# Reading the interface between a minibinder and a bacterial metallopeptidase family protein

The binder covers a largely helical surface of its target, a bacterial metallopeptidase family protein, where nonpolar side chains lie among several acidic ones. The binder has 82 residues and meets this surface with its first two helices and their adjoining loops.

Target sequence: MAYRPRHDPISPEAFAQLVQQAIADLPPPYAKLMESIAVVVEEEPPAEVLRDLEMDSEDDLLGLYQGHSLADESFFRPGGEPPPQISIYRGPILRLCETPEEVIQEVYDTVVHELGHHVGLGDEEMPY

Starting binder: GNGIIDPDAFKSSLGKVLKELLKNLSPFSPEEYIDIVVQLVEDMYRRRPEEPIDEERLKKDLEALRKELEKLAKEAEEELKQ

Predicted structure:
């Protein structure tokens, strides 16, 4: 564990609070979409995920949408299917950001990107 | 298209959502979905840091996107009336 006596790193617990603040900052229409989506924080994208997405570095993946979207017929079926999930990757985000405000903004942008997947957009259809 | 936002790039994916919304009991009307998508696309383009925003071009492109989605919703409605 790296130790800096005057400047503690953003802990997993503090990071989760910044994620909740970013979600709370979403405009009401986006907040409505989030009601059907689970949000989880993970430390790093798994190597399997990076390989499946053909990414060279874990620093290239800040979040991930998994599950059915509004474009899927199965999304509307009642049943035992798990809700879609947005993963937010703490490691990559903290390596881009220096301040809590920067973290909130980066998480916000990441969630908005993943909401693009929820409404049926692919990565090539989104500007970032 | 040649604008900031190309409505044709969105047609296939968003047309599928509009058809599913109309086929199912959904919490979103097609119009509500279109409003959300247009807002989401605008917000994503405004967050791109590498280019200054041409406000008039963005507004024009967003209106074109909205009109295309409304066309797709109407087409989906007509197909389901059979």
């Amino acid at each position: 564990m790296a130790y800096r006596p005057r400047h503690d790193p953003i802990s997993p617990e503090a990071f989760a609070q910044l994620v909740q603040q970013a979600i709370a900052d979403l405009p009401p229409p986006y907040a409505k979409l989030m009601e059907s989506i689970a949000v989880v924080v993970e430390e790093e994208p798994p190597a399997e995920v990076l390989r499946d997405l053909e990414m060279d570095s874990e620093d290239d993946l800040l979040g991930l949408y998994q599950g059915h979207s509004l474009a899927d017929e199965s999304f509307f079926r009642p049943g035992g299917e798990p809700p879609p999930q947005i993963s937010i990757y703490r490691g990559p985000i903290l390596r881009l950001c220096e301040t809590p405000e920067e973290v909130i903004q980066e998480v916000y942008d990441t969630v908005v990107h993943e909401l693009g997947h929820h409404v049926g957009l692919g990565d090539e259809e989104m500007p970032y | 298209g040649n604008g900031i936002i190309d409505p044709d790039a969105f047609k296939s994916s968003l047309g599928k959502v509009l058809k599913e919304l109309l086929k199912n009991l959904s919490p979103f009307s097609p119009e509500e979905y279109i409003d959300i998508v247009v807002q989401l696309v605008e917000d994503m383009y405004r967050r791109r840091p590498e280019e200054p925003i041409d406000e008039e071009r963005l507004k024009k492109d967003l209106e074109a996107l909205r009109k295309e989605l409304e066309k797709l919703a109407k087409e989906a409605e007509e197909e389901l009336k059979q």

All structures and binding outcomes here come from calculation, and none from measurement. Each mutant is made from the parent, the best design up to that point. Target residues are always labelled as such; all others belong to the binder.

## Helix 1 and the following loop

What do V17A and E20Q in helix 1, with F28Y in the loop, do to the starting design?

Result: Predicted binding is improved, and this mutant becomes the parent. Q20 keeps the packing against target E73 and F76 while removing a negative charge beside that glutamate, which plausibly relieves repulsion. A17 still touches target L70 and A71, and Y28 adds contact with target L70 and a hydrogen bond to target S36. Their contributions cannot be separated.

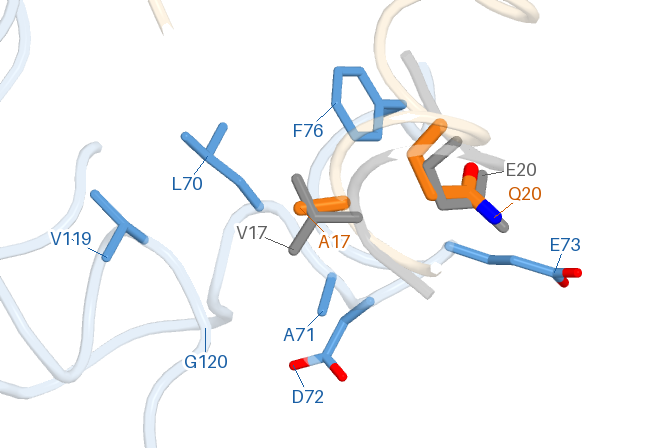
E20Q and V17A near target L70, A71, E73 and F76, with old side chains gray, new ones orange and target residues blue. Each close-up shows one of several predicted models, with close polar atoms joined by dashes; the description keeps to bonds found in a majority of the models.

How does the new parent respond to A9K and Q20V, both in helix 1?

Result: The pair is favored by the calculation and carried forward. Where alanine only grazed target E125, K9 rests against it and hydrogen-bonds to the backbone of target E124. V20 adds target A71 to its neighbors. Either substitution could account for the gain.

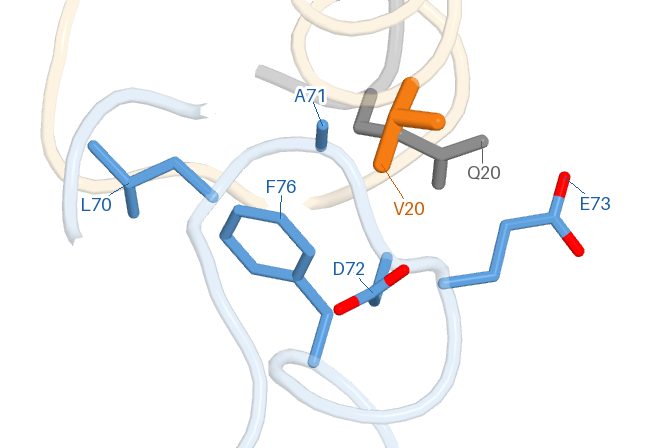
Q20V beside target A71, E73 and F76.

What follows from S13F in helix 1 and N24H in the loop?

Result: The mutant is predicted to bind far worse. F13 lies against target E125 but cannot make serine's hydrogen bond to it, while H24 keeps the contact with target F76. Trading a small polar partner of a carboxylate for a bulky nonpolar ring is the likelier cause.

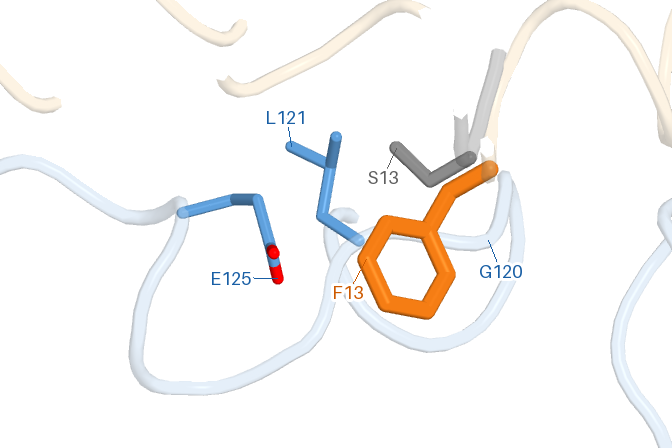
S13F with target G120, L121 and E125.

## Helix 2 and the target's C-terminal region

Do E32A and Y45F, toward opposite ends of helix 2, make a difference?

Result: Predicted binding is essentially unchanged, so the parent stays. A32 gives up a salt bridge to target K32, and F45 sits on target P127 as tyrosine did. Neither that salt bridge nor the tyrosine hydroxyl appears essential.

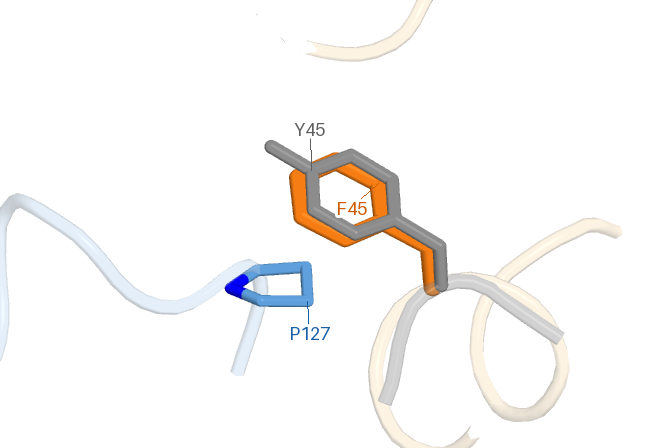
Y45F next to target P127.

What happens when helix 2 carries V37A and R47Y?

Result: The predicted effect is neutral, and neither is kept. A37 no longer reaches target V119. Y47 loses arginine's salt bridge to target D109 but lies against target D109 and Y128. New packing, here and elsewhere along helix 2, may offset the losses.

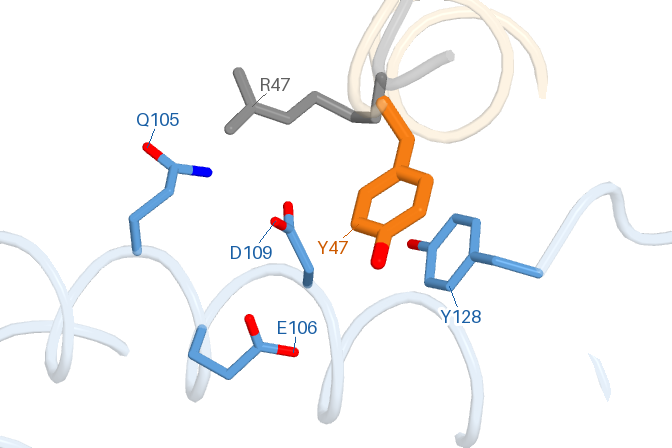
R47Y among target Q105, E106, D109 and Y128.

How does L14I in helix 1 fare alongside E51G in a loop and K81A in helix 3?

Result: The mutant is predicted to bind about as well as the parent, which is retained. Isoleucine touches target L121 just as leucine did, consistent with a conservative nonpolar exchange. Positions 51 and 81 have no lasting contact with the target before or after.

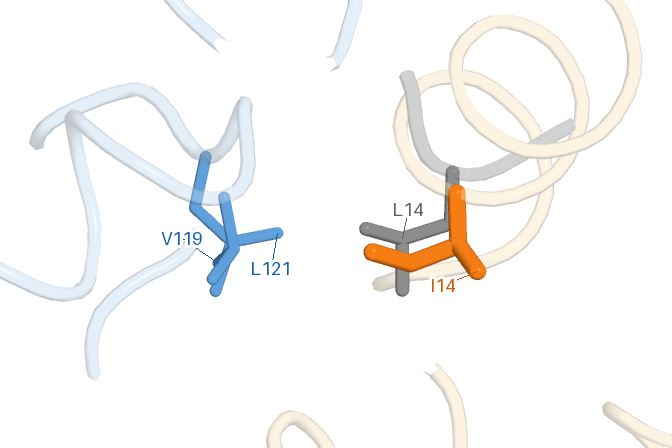
L14I near target V119 and L121.

## Both helices and the loop between them

What is the combined effect of V20I, N24S, Y28E and E32M, running from helix 1 into helix 2?

Result: Predicted binding is sharply reduced. I20 and S24 both still reach target F76. E28, however, loses the ring's packing on target K32, L33 and L70, and M32 loses the salt bridge to target K32. Since that bridge seemed dispensable with E32A, the missing aromatic ring is the stronger suspect.

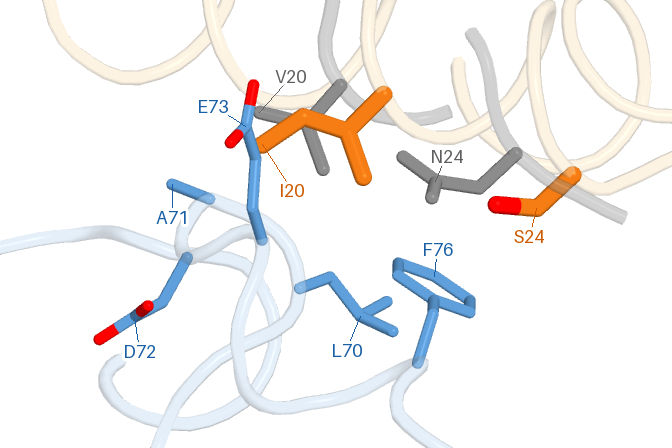
V20I and N24S facing target A71, D72, E73 and F76.

What if R47Y comes with A17S in helix 1 and E32P in helix 2?

Result: This combination is strongly disfavored by the calculation. The contacts explain little, as S17 gains a hydrogen bond to the backbone of target V119 and Y47 gains one to target E106. R47Y and loss of the E32 salt bridge were each tolerated in earlier mutants, so proline may disturb the helix, or serine may be costly to bury.

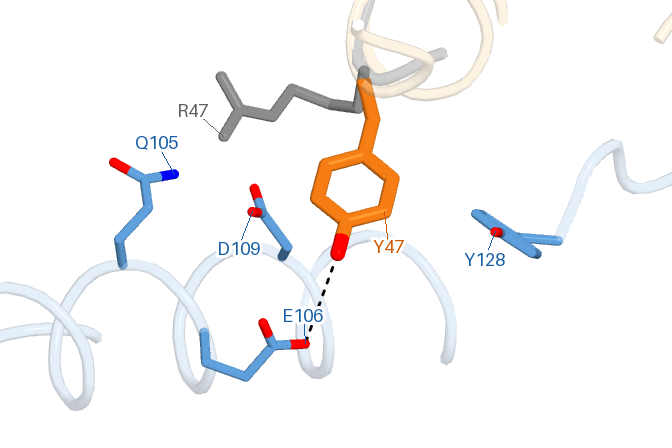
R47Y beside target E106, D109 and Y128.

How do F10R and V20M in helix 1 combine with I36M in helix 2?

Result: They are predicted to destabilize the complex greatly. F10 lay on target L121 and E125, whereas R10 only brushes the glutamate and forms no salt bridge despite its charge. The S13 hydrogen bond also disappears, M20 loses target A71, and M36 loses target P29. Poorer packing at several sites probably adds up.

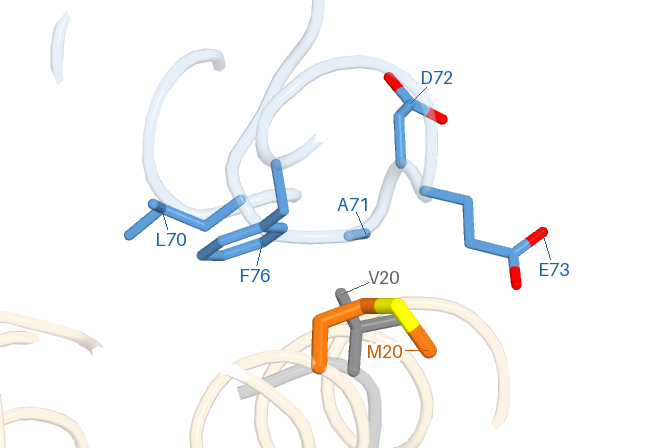
V20M near target A71, E73 and F76.

What does the calculation make of L40M and R47K in helix 2?

Result: The predicted effect is strongly negative. M40 retains leucine's contacts with target Y30, L115 and V119 and adds target G116, while K47 preserves the salt bridge to target D109. The contacts offer no clear explanation, though side-chain shape may matter.

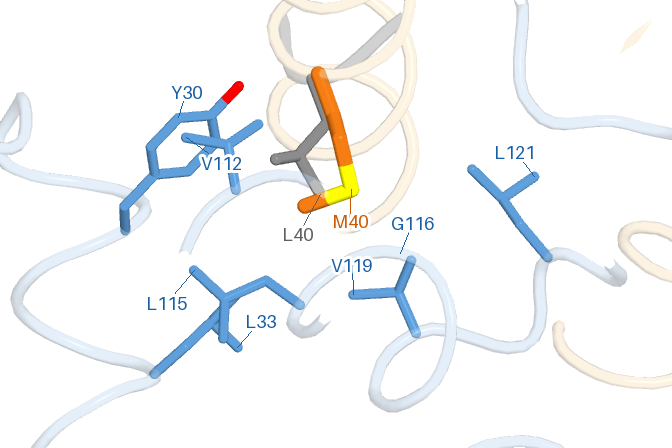
L40M among target Y30, L115, G116 and V119.

What comes of F10Y in helix 1, L25P in the loop, E31K in helix 2 and L69A in helix 3?

Result: The mutant is predicted to bind better and becomes the parent. Y10 keeps the ring against target L121 and E125 and adds a hydrogen bond to the latter's backbone. Nearby, K16 gains a salt bridge to target D72. P25 only skims target F76, and K31 and A69 make no steady contact, but a stiffer loop or a more positive charge near an acidic surface could also contribute.

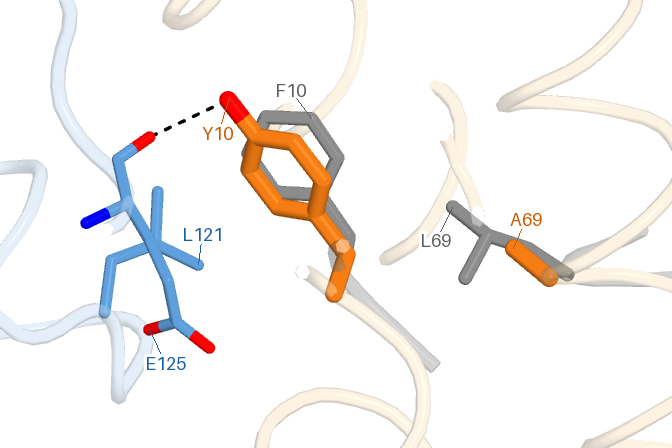
F10Y and L69A, shown with target L121 and E125.

## Around target Y30, F76 and E125

How does this parent take V20S and L21M in helix 1, with L40S and D43F in helix 2?

Result: Predicted binding is greatly reduced. S20 and M21 make only glancing contact around target F76, and S40 hydrogen-bonds to target Y30 but loses target L115 and V119. F43 trades a hydrogen bond to target Y30 for packing on target L26, P27 and V112. That new packing apparently cannot replace what both helices give up.

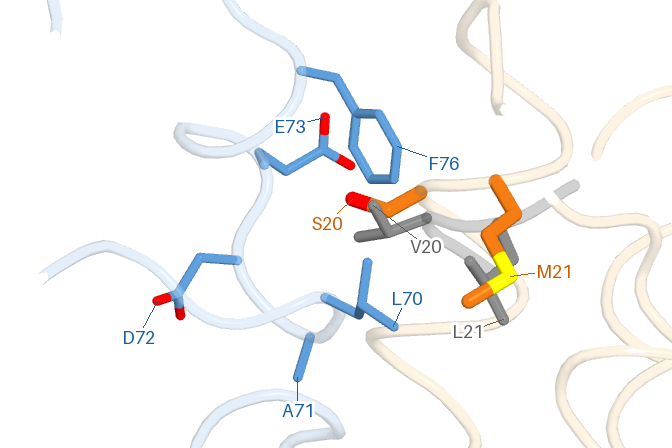
V20S and L21M beside target L70, A71, E73 and F76.

What do I36G, L40V, D43Y and M44S do together in helix 2?

Result: The calculation strongly disfavors them. G36 scarcely reaches target P29 and L33, V40 loses target L115 and V119, and S44 loses target P127. Y43 finds new hydrogen bonds to target Q105 and D109, but shrinking three nonpolar side chains likely costs more, and glycine may weaken the helix.

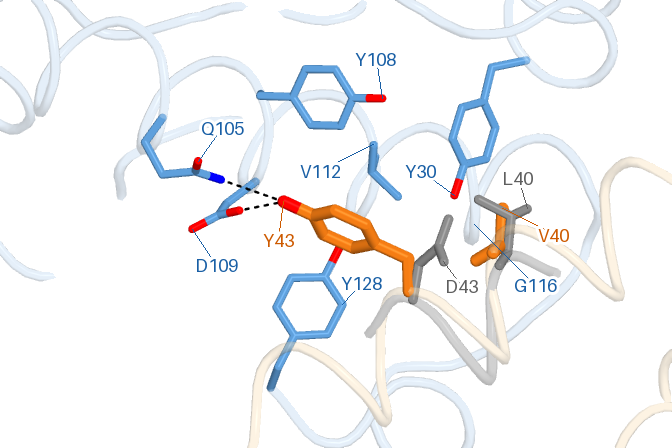
L40V and D43Y with target Y30, Q105, D109 and V112.

What is expected from Y10D in helix 1, N24D in the loop, and I36V and Q39V in helix 2?

Result: This mutant is predicted to bind much worse. D10 gives up the ring's packing and hydrogen bond and puts a negative charge near target E125, which also loses its bond to S13. D24 still touches target F76, and both valines touch target Y30, although position 39 loses its backbone hydrogen bond there. Position 10 seems the likeliest source of the drop.

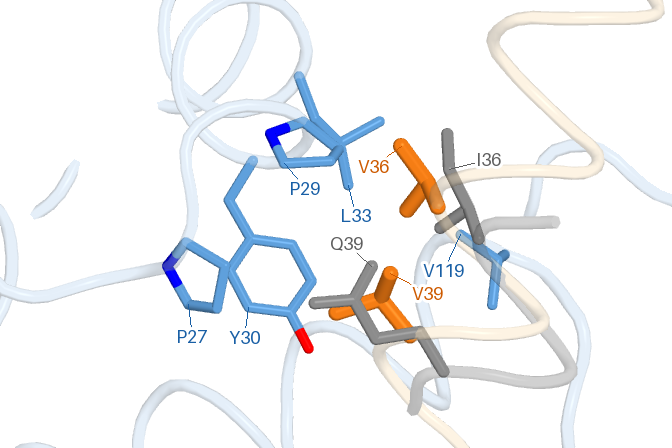
I36V and Q39V near target P27, P29, Y30 and L33.

How do Y10F, L14V and V20Q, all in helix 1, affect the complex?

Result: Predicted binding is about the same, and the parent stands. F10 keeps the ring contacts without the hydrogen bond, V14 is as marginal on target L121 as leucine now is, and Q20 still meets target E73 and F76. This suggests that the earlier gains did not rest solely on the Y10 hydroxyl or on V20.

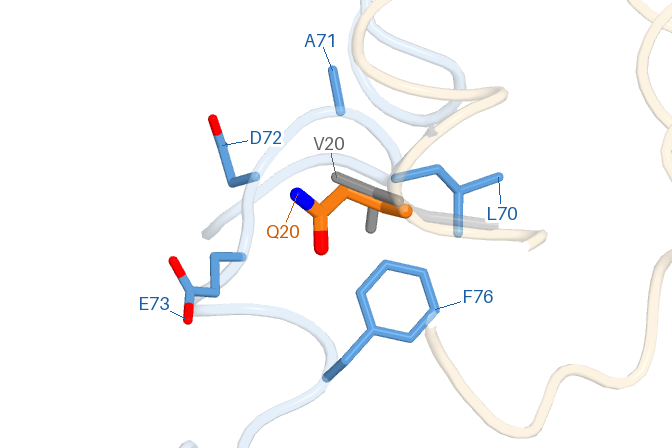
V20Q beside target D72, E73 and F76.

What happens with K9N in helix 1, S26I in the loop and L40F in helix 2?

Result: A large destabilization of the complex is predicted. N9 loses the hydrogen bond to the backbone of target E124, and I26 has little contact left with target F76. F40 keeps target Y30 and L115, loses target V119, and reaches target V112, G116, L121 and M126. More neighbors need not mean a better fit, though the other substitutions may share the blame.

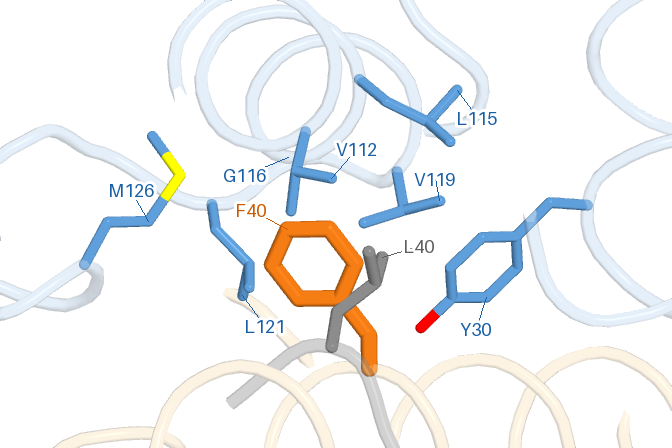
L40F among target Y30, V112, L115, L121 and M126.

What is the effect of K9P and S13K in helix 1, Y28I in the loop and L40V in helix 2?

Result: The predicted effect is large and negative. K13 forms a salt bridge to target E125 in place of serine's hydrogen bond, and I28 keeps tyrosine's packing partners. However, P9 loses the bond to target E124, and V40 again fails to reach target L115 and V119. These losses, perhaps with strain from a helical proline, may explain the outcome.

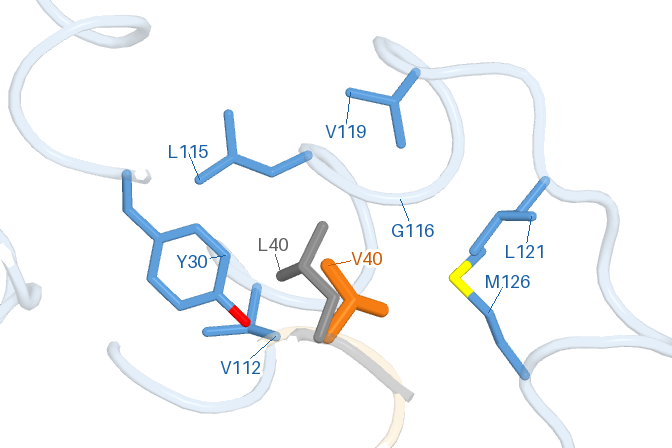
L40V with target Y30, L115, G116, V119 and M126.

## The interface as a whole

The best design overall carries A9K, F10Y, V17A, E20V, L25P, F28Y, E31K and L69A, and it is predicted to bind far better than the starting binder.

Final sequence: GNGIIDPDKYKSSLGKALKVLLKNPSPYSPKEYIDIVVQLVEDMYRRRPEEPIDEERLKKDLEALRKEAEKLAKEAEEELKQ

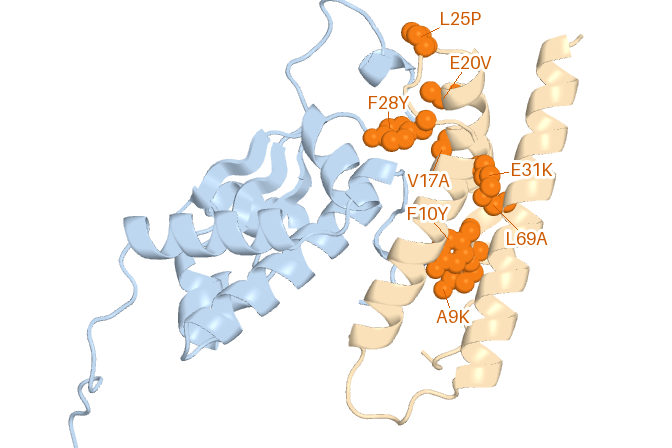
The final complex, with the target pale blue, the binder pale orange and side chains that differ from the start as orange spheres.

On helix 1, the predictions favor an aromatic ring at position 10 against target L121 and E125, flanked by hydrogen-bond donors K9 and S13. Alanine suits position 17, and uncharged valine or glutamine suits position 20 beside target E73 and F76. In the loop, they favor tyrosine at position 28, spanning target K32, L33 and L70.

On helix 2, they favor leucine at position 40 against target Y30, L115 and V119, supported by nonpolar I36 and M44. Every mutant replacing L40 is strongly disfavored, although each also carries other substitutions. Positions 14, 32, 37, 45 and 47 tolerate at least some change.

The calculations argue against acidic side chains beside target E73 or E125, against shrinking the main nonpolar contacts, and, more tentatively, against proline within the binding helices. They favor keeping the nonpolar fit intact and adding polar contacts around it.